The target was a DUF1307 domain-containing protein from Erysipelotrichaceae.

Target sequence: MRKLTYGLVVLVLLVSGCQSKTKSTTVCTIAQDEMKVTLTLDAEGDTITKLTQQATTDLQTSFDQGLLNEDSVKQSADAVKEKLSKLKGASYKYTLKKTTLDETSVFDLTKADIDELIDAKILEIEGSTEKGLSLKKSVANYKEQGLTCKTK

Starting nanobody, numbered sequentially along the chain: QVQLQESGGGLVQAGDSLRLSCTTSGSSFFFEVMGWFRQAPGEEREFGASISWGGSTNYADSVKGRFTISRDNAKNTVYLQMNSLKAEDTAVYYCAAFGYEFIDHLGRKLYWGQGTQVTVSS

Folding the sequences together gives this model.
């Protein structure tokens, strides 16, 4: 009688109820009319730790119509930069090349005061939650707005 | 989302004055350049006036000296004071806004109001 050795190795897969800290990056994009927007969401578990908004806007039509010119666009963008420079974890930069405006806004939520950002109307978070910004809810909201989202 | 609400249109006589108002609303919409356009029956929409967040103004030649654009940033409102009105000023007047929106309401967009009718009779 040949008995196969008991390779009875009961691998207990640890159900990690404490592993909420898986890092991820989700990139959501939309191109609409004269604007292209890319949102980059860095998260640990379901908690967003950093948001980056990159927008490219073709201003040719607005320049031709007379609504915008180089000076008025720069004044608007400089005001955004000034406002964000006073907020912890927030930064903004832009370039204007002829009629193409490129803008980048960064919000490091590990350094920011989220209530400050909400009070300044920079972020609009569903309900006044102190649990931070949910990756799942944010991605769902962006998809409803027509963005395509992919997690890396 | 950003909304523009115009008011102040109506019927006036040539030589009269009229003031239009446009109020913007919407979360995270900031630092807009505001403007007024107009469209007469059977014509293309044309630029009238614009004002930057910092108060710099620009006017079409046809309205310079008669129209004054101004803004109250605390009220999110832009005004168009129209003096010495002429029959050729008869048009639908549209408010326009170009501002920056953060994260939840995406980037830069040009927004238009529904328009308000101005009729100048002789």
């Amino acid at each position: 009688m040949r008995k196969l050795t008991y390779g009875l190795v009961v691998l207990v897969l640890l159900v990690s109820g404490c592993q909420s800290k898986t890092k991820s990056t989700t990139v959501c994009t939309i191109a609409q009319d004269e604007m292209k927007v890319t949102l980059t969401l860095d998260a640990e578990g379901d908690t967003i730790t950093k948001l980056t908004q990159q927008a490219t806007t073709d201003l040719q039509t607005s320049f031709d119509q007379g609504l915008l010119n180089e000076d008025s666009v720069k004044q608007s963008a400089d005001a955004v930069k000034e406002k964000l420079s006073k907020l912890k974890g927030a930064s903004y930069k832009y370039t204007l090349k002829k009629t193409t405006l490129d803008e980048t806004s960064v919000f490091d939520l590990t350094k920011a005061d989220i209530d400050e950002l909400i009070d300044a109307k920079i972020l609009e978070i569903e309900g006044s939650t102190e649990k931070g910004l949910s990756l799942k809810k944010s991605v769902a909201n962006y998809k409803e707005q027509g963005l395509t989202c992919k997690t890396k | 989302q950003v909304q523009l609400q115009e008011s102040g249109g109506g019927l006036v006589q040539a030589g009269d004055s009229l003031r239009l108002s446009c109020t913007t609303s919407g979360s995270s919409f900031f630092f807009e350049v505001m403007g007024w356009f107009r469209q007469a029956p059977g014509e293309e929409r044309e630029f009238g006036a614009s004002i930057s967040w910092g108060g710099s103004t620009n006017y079409a030649d046809s309205v310079k000296g008669r129209f004054t654009i101004s803004r109250d940033n605390a009220k999110n409102t832009v005004y168009l004071q129209m003096n010495s009105l002429k029959a050729e000023d008869t048009a639908v007047y549209y408010c326009a806004a170009f501002g920056y929106e953060f994260i939840d309401h995406l980037g830069r967009k040009l927004y238009w109001g529904q328009g308000t009718q101005v009729t100048v009779s002789s």

All structures and binding outcomes described here were predicted by computation, and none was measured in an assay.

## Design 1: G107R

In the starting nanobody, which served as the first baseline, Gly107 of CDR3 lay in marginal contact with target Met35, Gln53 and Ala55. The G107R variant was predicted to bind worse. The arginine formed a hydrogen bond to target Gln32, but CDR1 lost its bonds to target Glu124 and from the Phe31 backbone to target Ser76. Replacing a flexible glycine with a long side chain may have disturbed the seating of the loops.

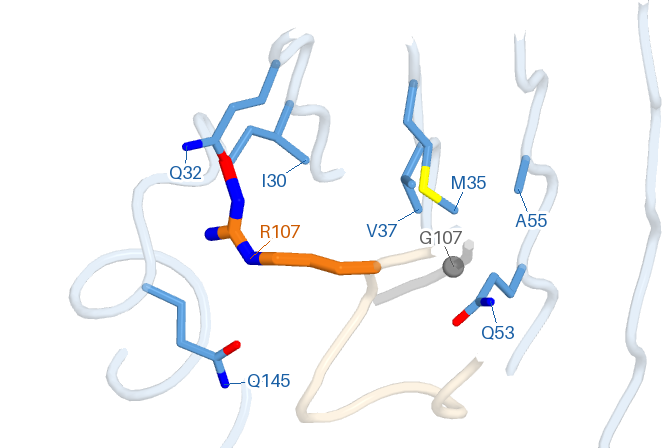
G107R near target Gln32, Met35, Gln53 and Ala55, with the old side chain in gray, the new one in orange and target residues in blue. In every panel, a dashed line is a polar contact in that particular model; the text goes by what most predictions agree on, which may be fewer bonds.

## Design 2: S56H

Ser56, in CDR2, was hydrogen-bonded to target Gln75. With S56H applied, binding was expected to weaken. Histidine kept the bond and also packed against Gln75, while binder Ser27 lost its bond to target Glu124. The local contacts did not explain the decline.

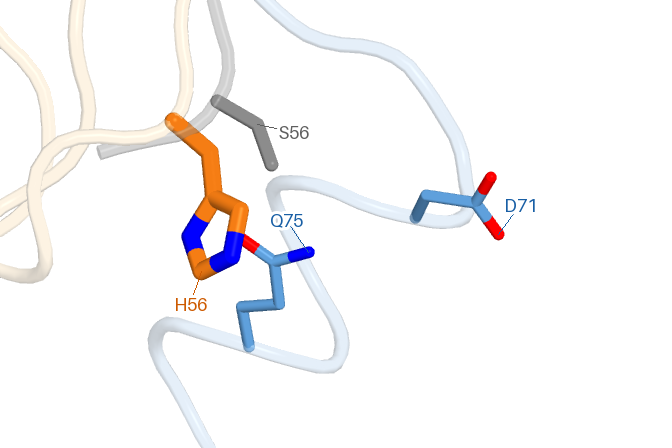
S56H beside target Asp71 and Gln75.

## Design 3: L110P

Leu110, in CDR3, rested against target Leu67. The L110P edit was predicted to reduce affinity sharply. Proline made no stable contact with the target, and several CDR1 contacts were rearranged. The likely costs were the loss of a hydrophobic pairing between two leucines and a new restriction on the CDR3 backbone.

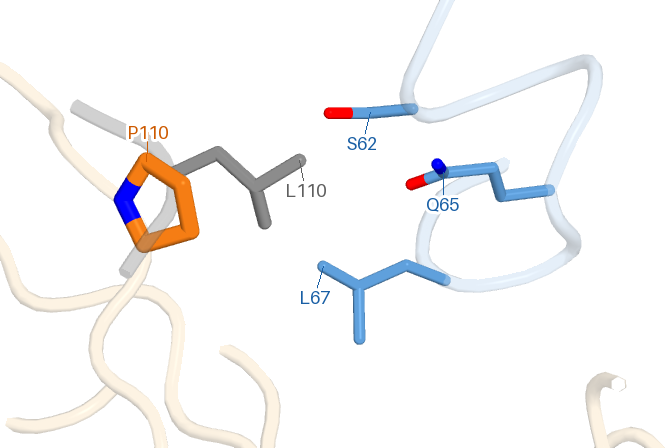
L110P with target Ser62, Gln65 and Leu67.

## Design 4: D104N and R108Y

Both edits removed a charge from CDR3. Asp104 bonded to the backbone of target Glu124 and, through its own backbone, to target Gln145. Arg108 formed a salt bridge with target Glu103, bonded to Ser76 and packed against Leu101 and Glu103.

This variant bound worse in the prediction. Asn104 retained the bond to Glu124 but not that to Gln145, and Tyr108 preserved the packing without either polar interaction. Loss of the salt bridge was a plausible cause, although the two edits could not be separated.

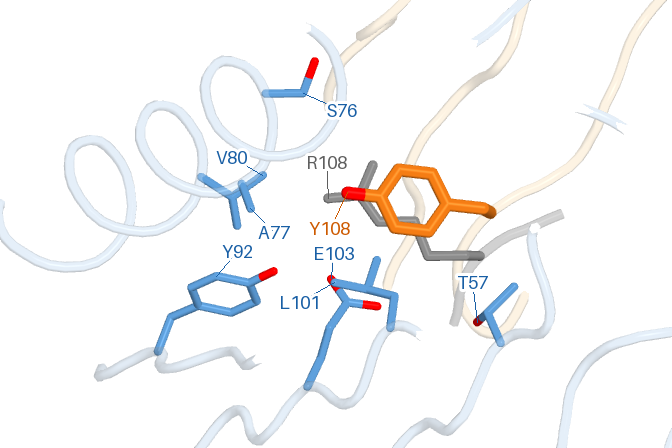
R108Y among target Ser76, Tyr92, Leu101 and Glu103.

## Design 5: W53L and L106T

Trp53 of CDR2 only grazed target Ala79, whereas Leu106 of CDR3 packed against target Leu39 and Leu147. When W53L and L106T were applied, the modelled interaction weakened. Leu53 remained peripheral, Thr106 merely brushed target Met35 and Val37, and the nanobody shifted on the target. A small polar side chain may have suited this hydrophobic patch poorly, but the edit at position 53 could also have contributed.

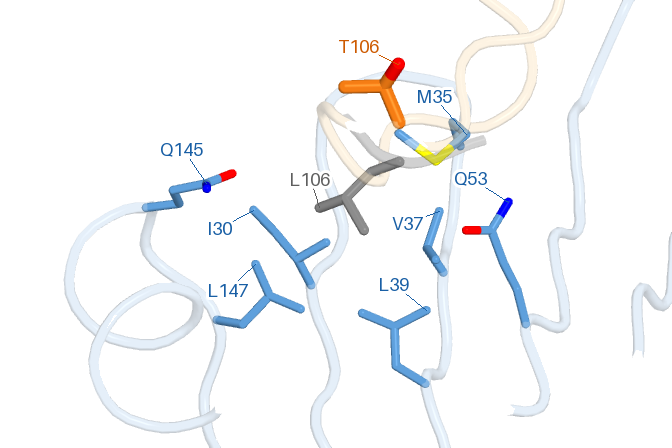
L106T with target Met35, Val37, Leu39 and Leu147.

## Design 6: L106I

Here Leu106, with its contacts to target Leu39 and Leu147, was replaced by its isomer. L106I was predicted to lower affinity. Isoleucine packed against target Val37, Leu39 and Tyr142, while binder Ser27, Phe31 and Ser56 lost hydrogen bonds elsewhere. Hydrophobicity alone thus appeared insufficient, and branching close to the backbone, which isoleucine shares with threonine, may have been unfavorable here.

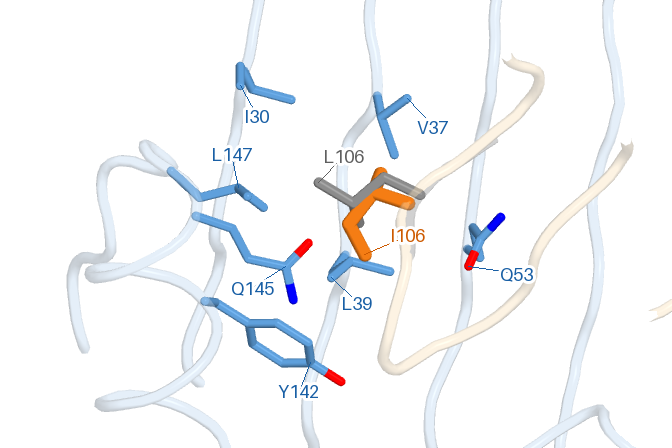
L106I with target Val37, Leu39, Tyr142 and Leu147.

## Design 7: F30Q and G35P

In CDR1, Phe30 packed against target Lys83 and Lys121, and Gly35 lay at the fringe of target Leu67. The F30Q and G35P variant was predicted to bind far worse. Gln30 scarcely reached target Ala79 and Lys83, Pro35 gained nothing, and binder Phe47 and Ser50 lost contacts with target Gln65 and the Leu67 backbone, respectively. Either the removal of an aromatic surface from the lysine side chains or a proline distorting the nanobody's fold could have been responsible.

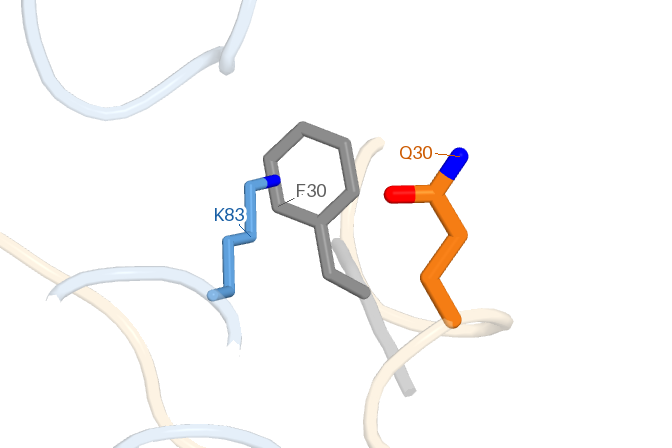
F30Q near target Lys83, with the old binder superimposed on the new pose.

## Design 8: R108K

This edit kept the positive charge of Arg108, the residue that engaged target Ser76, Leu101 and Glu103. With R108K applied, binding was expected to weaken severely. No reliable pose emerged, so the lysine's contacts could not be interpreted. Charge alone seemed inadequate, perhaps because arginine's flat guanidinium group offers reach and a hydrogen-bonding geometry that lysine lacks.

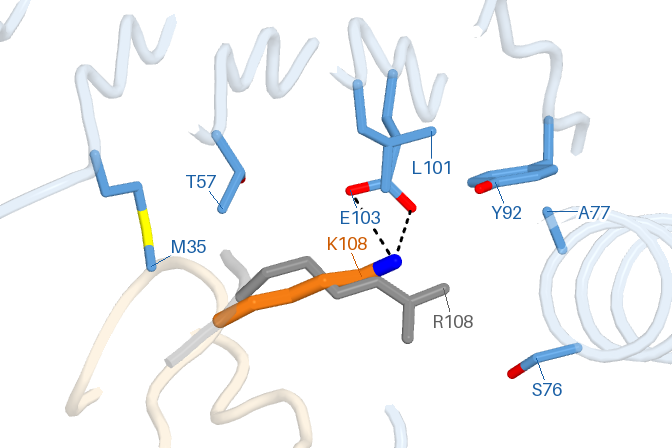
R108K with target Thr57, Ser76, Leu101 and Glu103.

## Design 9: S52K and D104E

Ser52 of CDR2 packed against target Ser72 and bonded to Gln75, while Asp104 bonded to target Gln145 and the Glu124 backbone. Together, S52K and D104E were predicted to reduce affinity greatly. Lys52 lost the Gln75 bond. Glu104 kept the Gln145 bond and gained one to target Asn141, but lost the bond to Glu124 and placed its negative charge near that acidic residue. Repulsion and the missing bonds were plausible causes, though neither edit was tested alone.

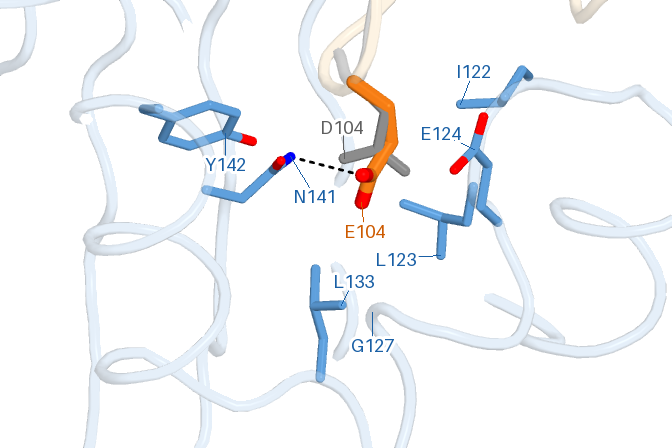
D104E near target Glu124, Asn141 and Tyr142.

## Design 10: V33P

Val33, in CDR1, packed against target Leu67, Leu68 and Ser72. The V33P variant was predicted to bind better and became the baseline. Proline kept the Leu68 and Ser72 contacts and exchanged Leu67 for Ser76, although binder Ser50 and Ser56 lost hydrogen bonds. Its compact ring may have fitted against the target helix bearing the two serines while holding CDR1 in a suitable conformation.

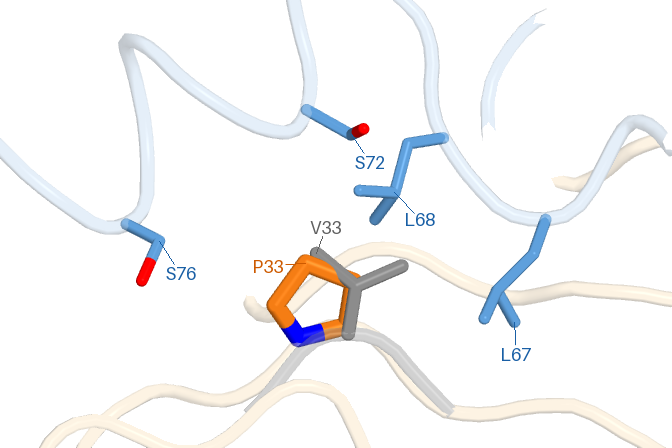
V33P with target Leu67, Leu68, Ser72 and Ser76.

## Design 11: F102Y

Phe102 of CDR3 occupied a largely hydrophobic site formed by target Val80, Leu84, Ser105, Phe107 and Ile122. When F102Y was applied, the modelled interaction strengthened, and the edit was carried forward with V33P.

Tyrosine lay instead against target Lys121, Leu123 and Glu124. Binder Ile103 gained packing against target Leu84 and a backbone-to-backbone bond with Ile122, while binder Tyr100 exchanged its bond to target Gln53 for one to Glu103. The hydroxyl may have favored the more polar surroundings, with the benefit arising from the rearranged loop as a whole.

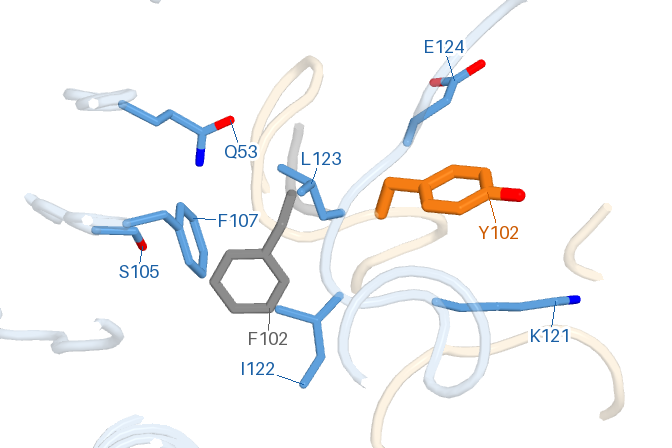
F102Y with target Phe107, Lys121, Ile122, Leu123 and Glu124.

## Design 12: S52T

This edit added a methyl group to Ser52, which contacted target Ser72 and bonded to Gln75. S52T was predicted to diminish affinity. Threonine kept both interactions, yet the pose shifted, and binder Ser28 and Phe31 lost their bonds to target Lys121 and Ser76, respectively. There may have been little room for extra bulk, an inference also compatible with the earlier lysine variant.

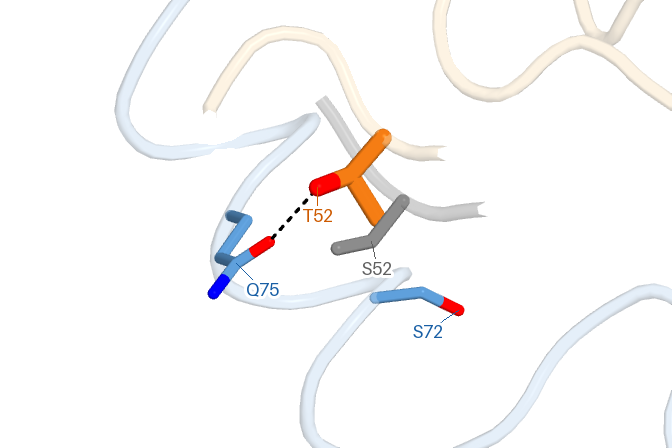
S52T beside target Ser72 and Gln75.

## Design 13: Y102F and L106P

In the baseline, Tyr102 lay against target Lys121, Leu123 and Glu124, and Leu106 now only skirted target residues such as Val37, Gln53 and Leu147. The variant combining the reversion Y102F with L106P was predicted to bind better and became the baseline.

Phe102 returned to target Leu84, Ser105, Phe107 and Ile122, binder Tyr100 regained its bond to target Gln53, and Pro106 packed against target Val37, Leu39, Gln53 and Tyr142. This sequence differed from design 10 only by L106P, so proline was favorable when position 102 was phenylalanine. Since isoleucine had reached similar partners without benefit, the advantage probably lay in proline's shape or its constraint on the loop.

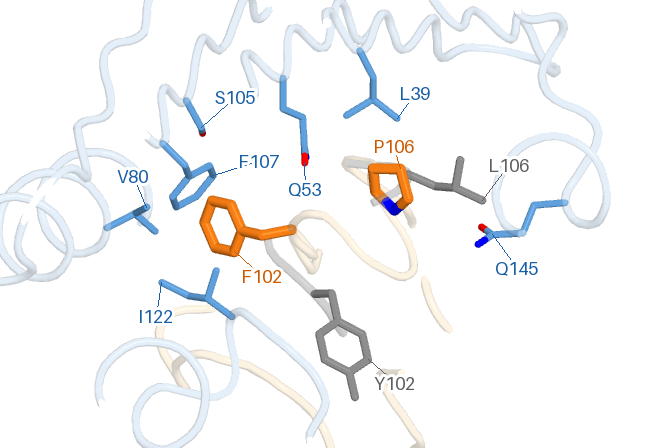
Y102F and L106P with target Leu39, Gln53, Phe107 and Ile122.

## Design 14: Y100D

Tyr100 of CDR3 bonded to target Gln53 and Ser105 and packed against Tyr92 and Glu103. With Y100D applied, binding was expected to weaken greatly. Aspartate retained only the Gln53 bond and brought a negative charge close to target Glu103, while binder Glu101 and Ile103 lost their backbone bonds to Gln53. Lost aromatic packing and charge repulsion probably acted together.

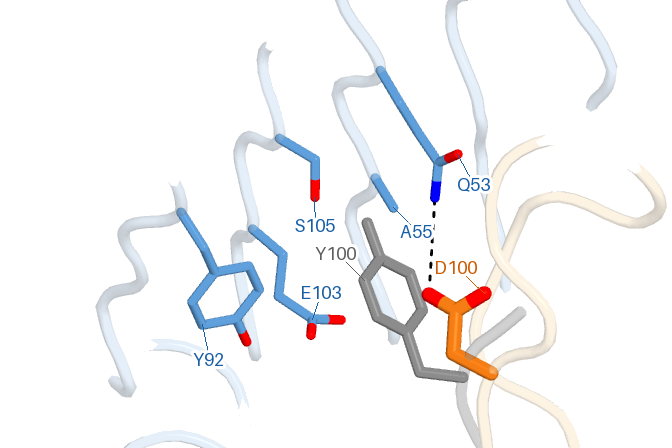
Y100D with target Gln53, Tyr92, Glu103 and Ser105.

## Design 15: R108S

In the baseline, Arg108 packed against target Thr57 and maintained its salt bridge with Glu103. R108S was predicted to cause a large loss of affinity. Serine formed a hydrogen bond to Glu103 but supplied neither the charge nor the packing. Together with the tyrosine and lysine variants, this suggested that the site required arginine's particular combination of charge and shape.

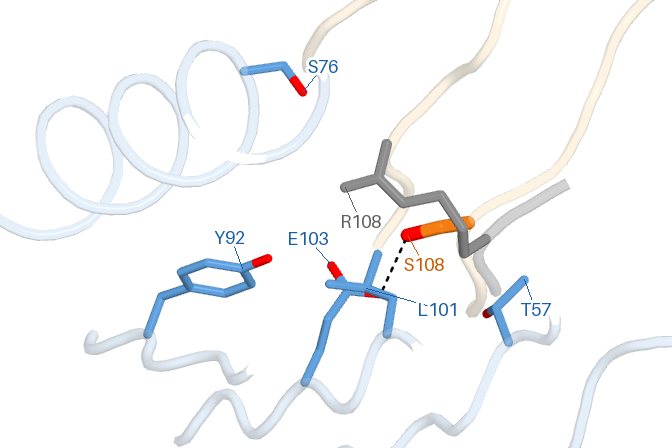
R108S with target Thr57, Leu101 and Glu103.

## The resulting design and the target's preferences

Design 13 was the best overall. It differed from the start by V33P and L106P and was predicted to bind far better, with a confidently modelled interface.

Final sequence: QVQLQESGGGLVQAGDSLRLSCTTSGSSFFFEPMGWFRQAPGEEREFGASISWGGSTNYADSVKGRFTISRDNAKNTVYLQMNSLKAEDTAVYYCAAFGYEFIDHPGRKLYWGQGTQVTVSS

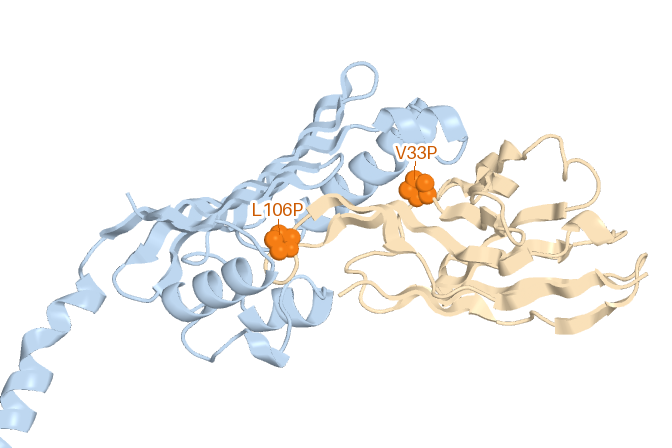
The final complex, with the target in pale blue, the binder in pale orange and the side chains that differ from the start as orange spheres.

The predictions favored an interface centered on CDR3, with Tyr100 bonding to target Gln53 and Ser105, Arg108 pairing with target Glu103, and Phe102 and Ile103 covering the hydrophobic surface around target Phe107 and Ile122. Position 102 also accommodated tyrosine in a different arrangement. Binder Phe29 and Phe31 lay against the target helix around Lys83, and Phe37, Phe47 and Leu110 surrounded target Leu67, although of these only Leu110 was tested. Compact, rigid prolines were favored at binder positions 33 and 106, and small serines at 52 and 56.

The predictions argued against an acidic residue at binder position 100, any tested replacement of Arg108, arginine in place of Gly107, isoleucine at 106 and proline at 110. Glutamine at 30, proline at 35, leucine at 53, threonine at 106 and changes to Asp104 were disfavored only in combination with other edits, so their individual costs remained uncertain.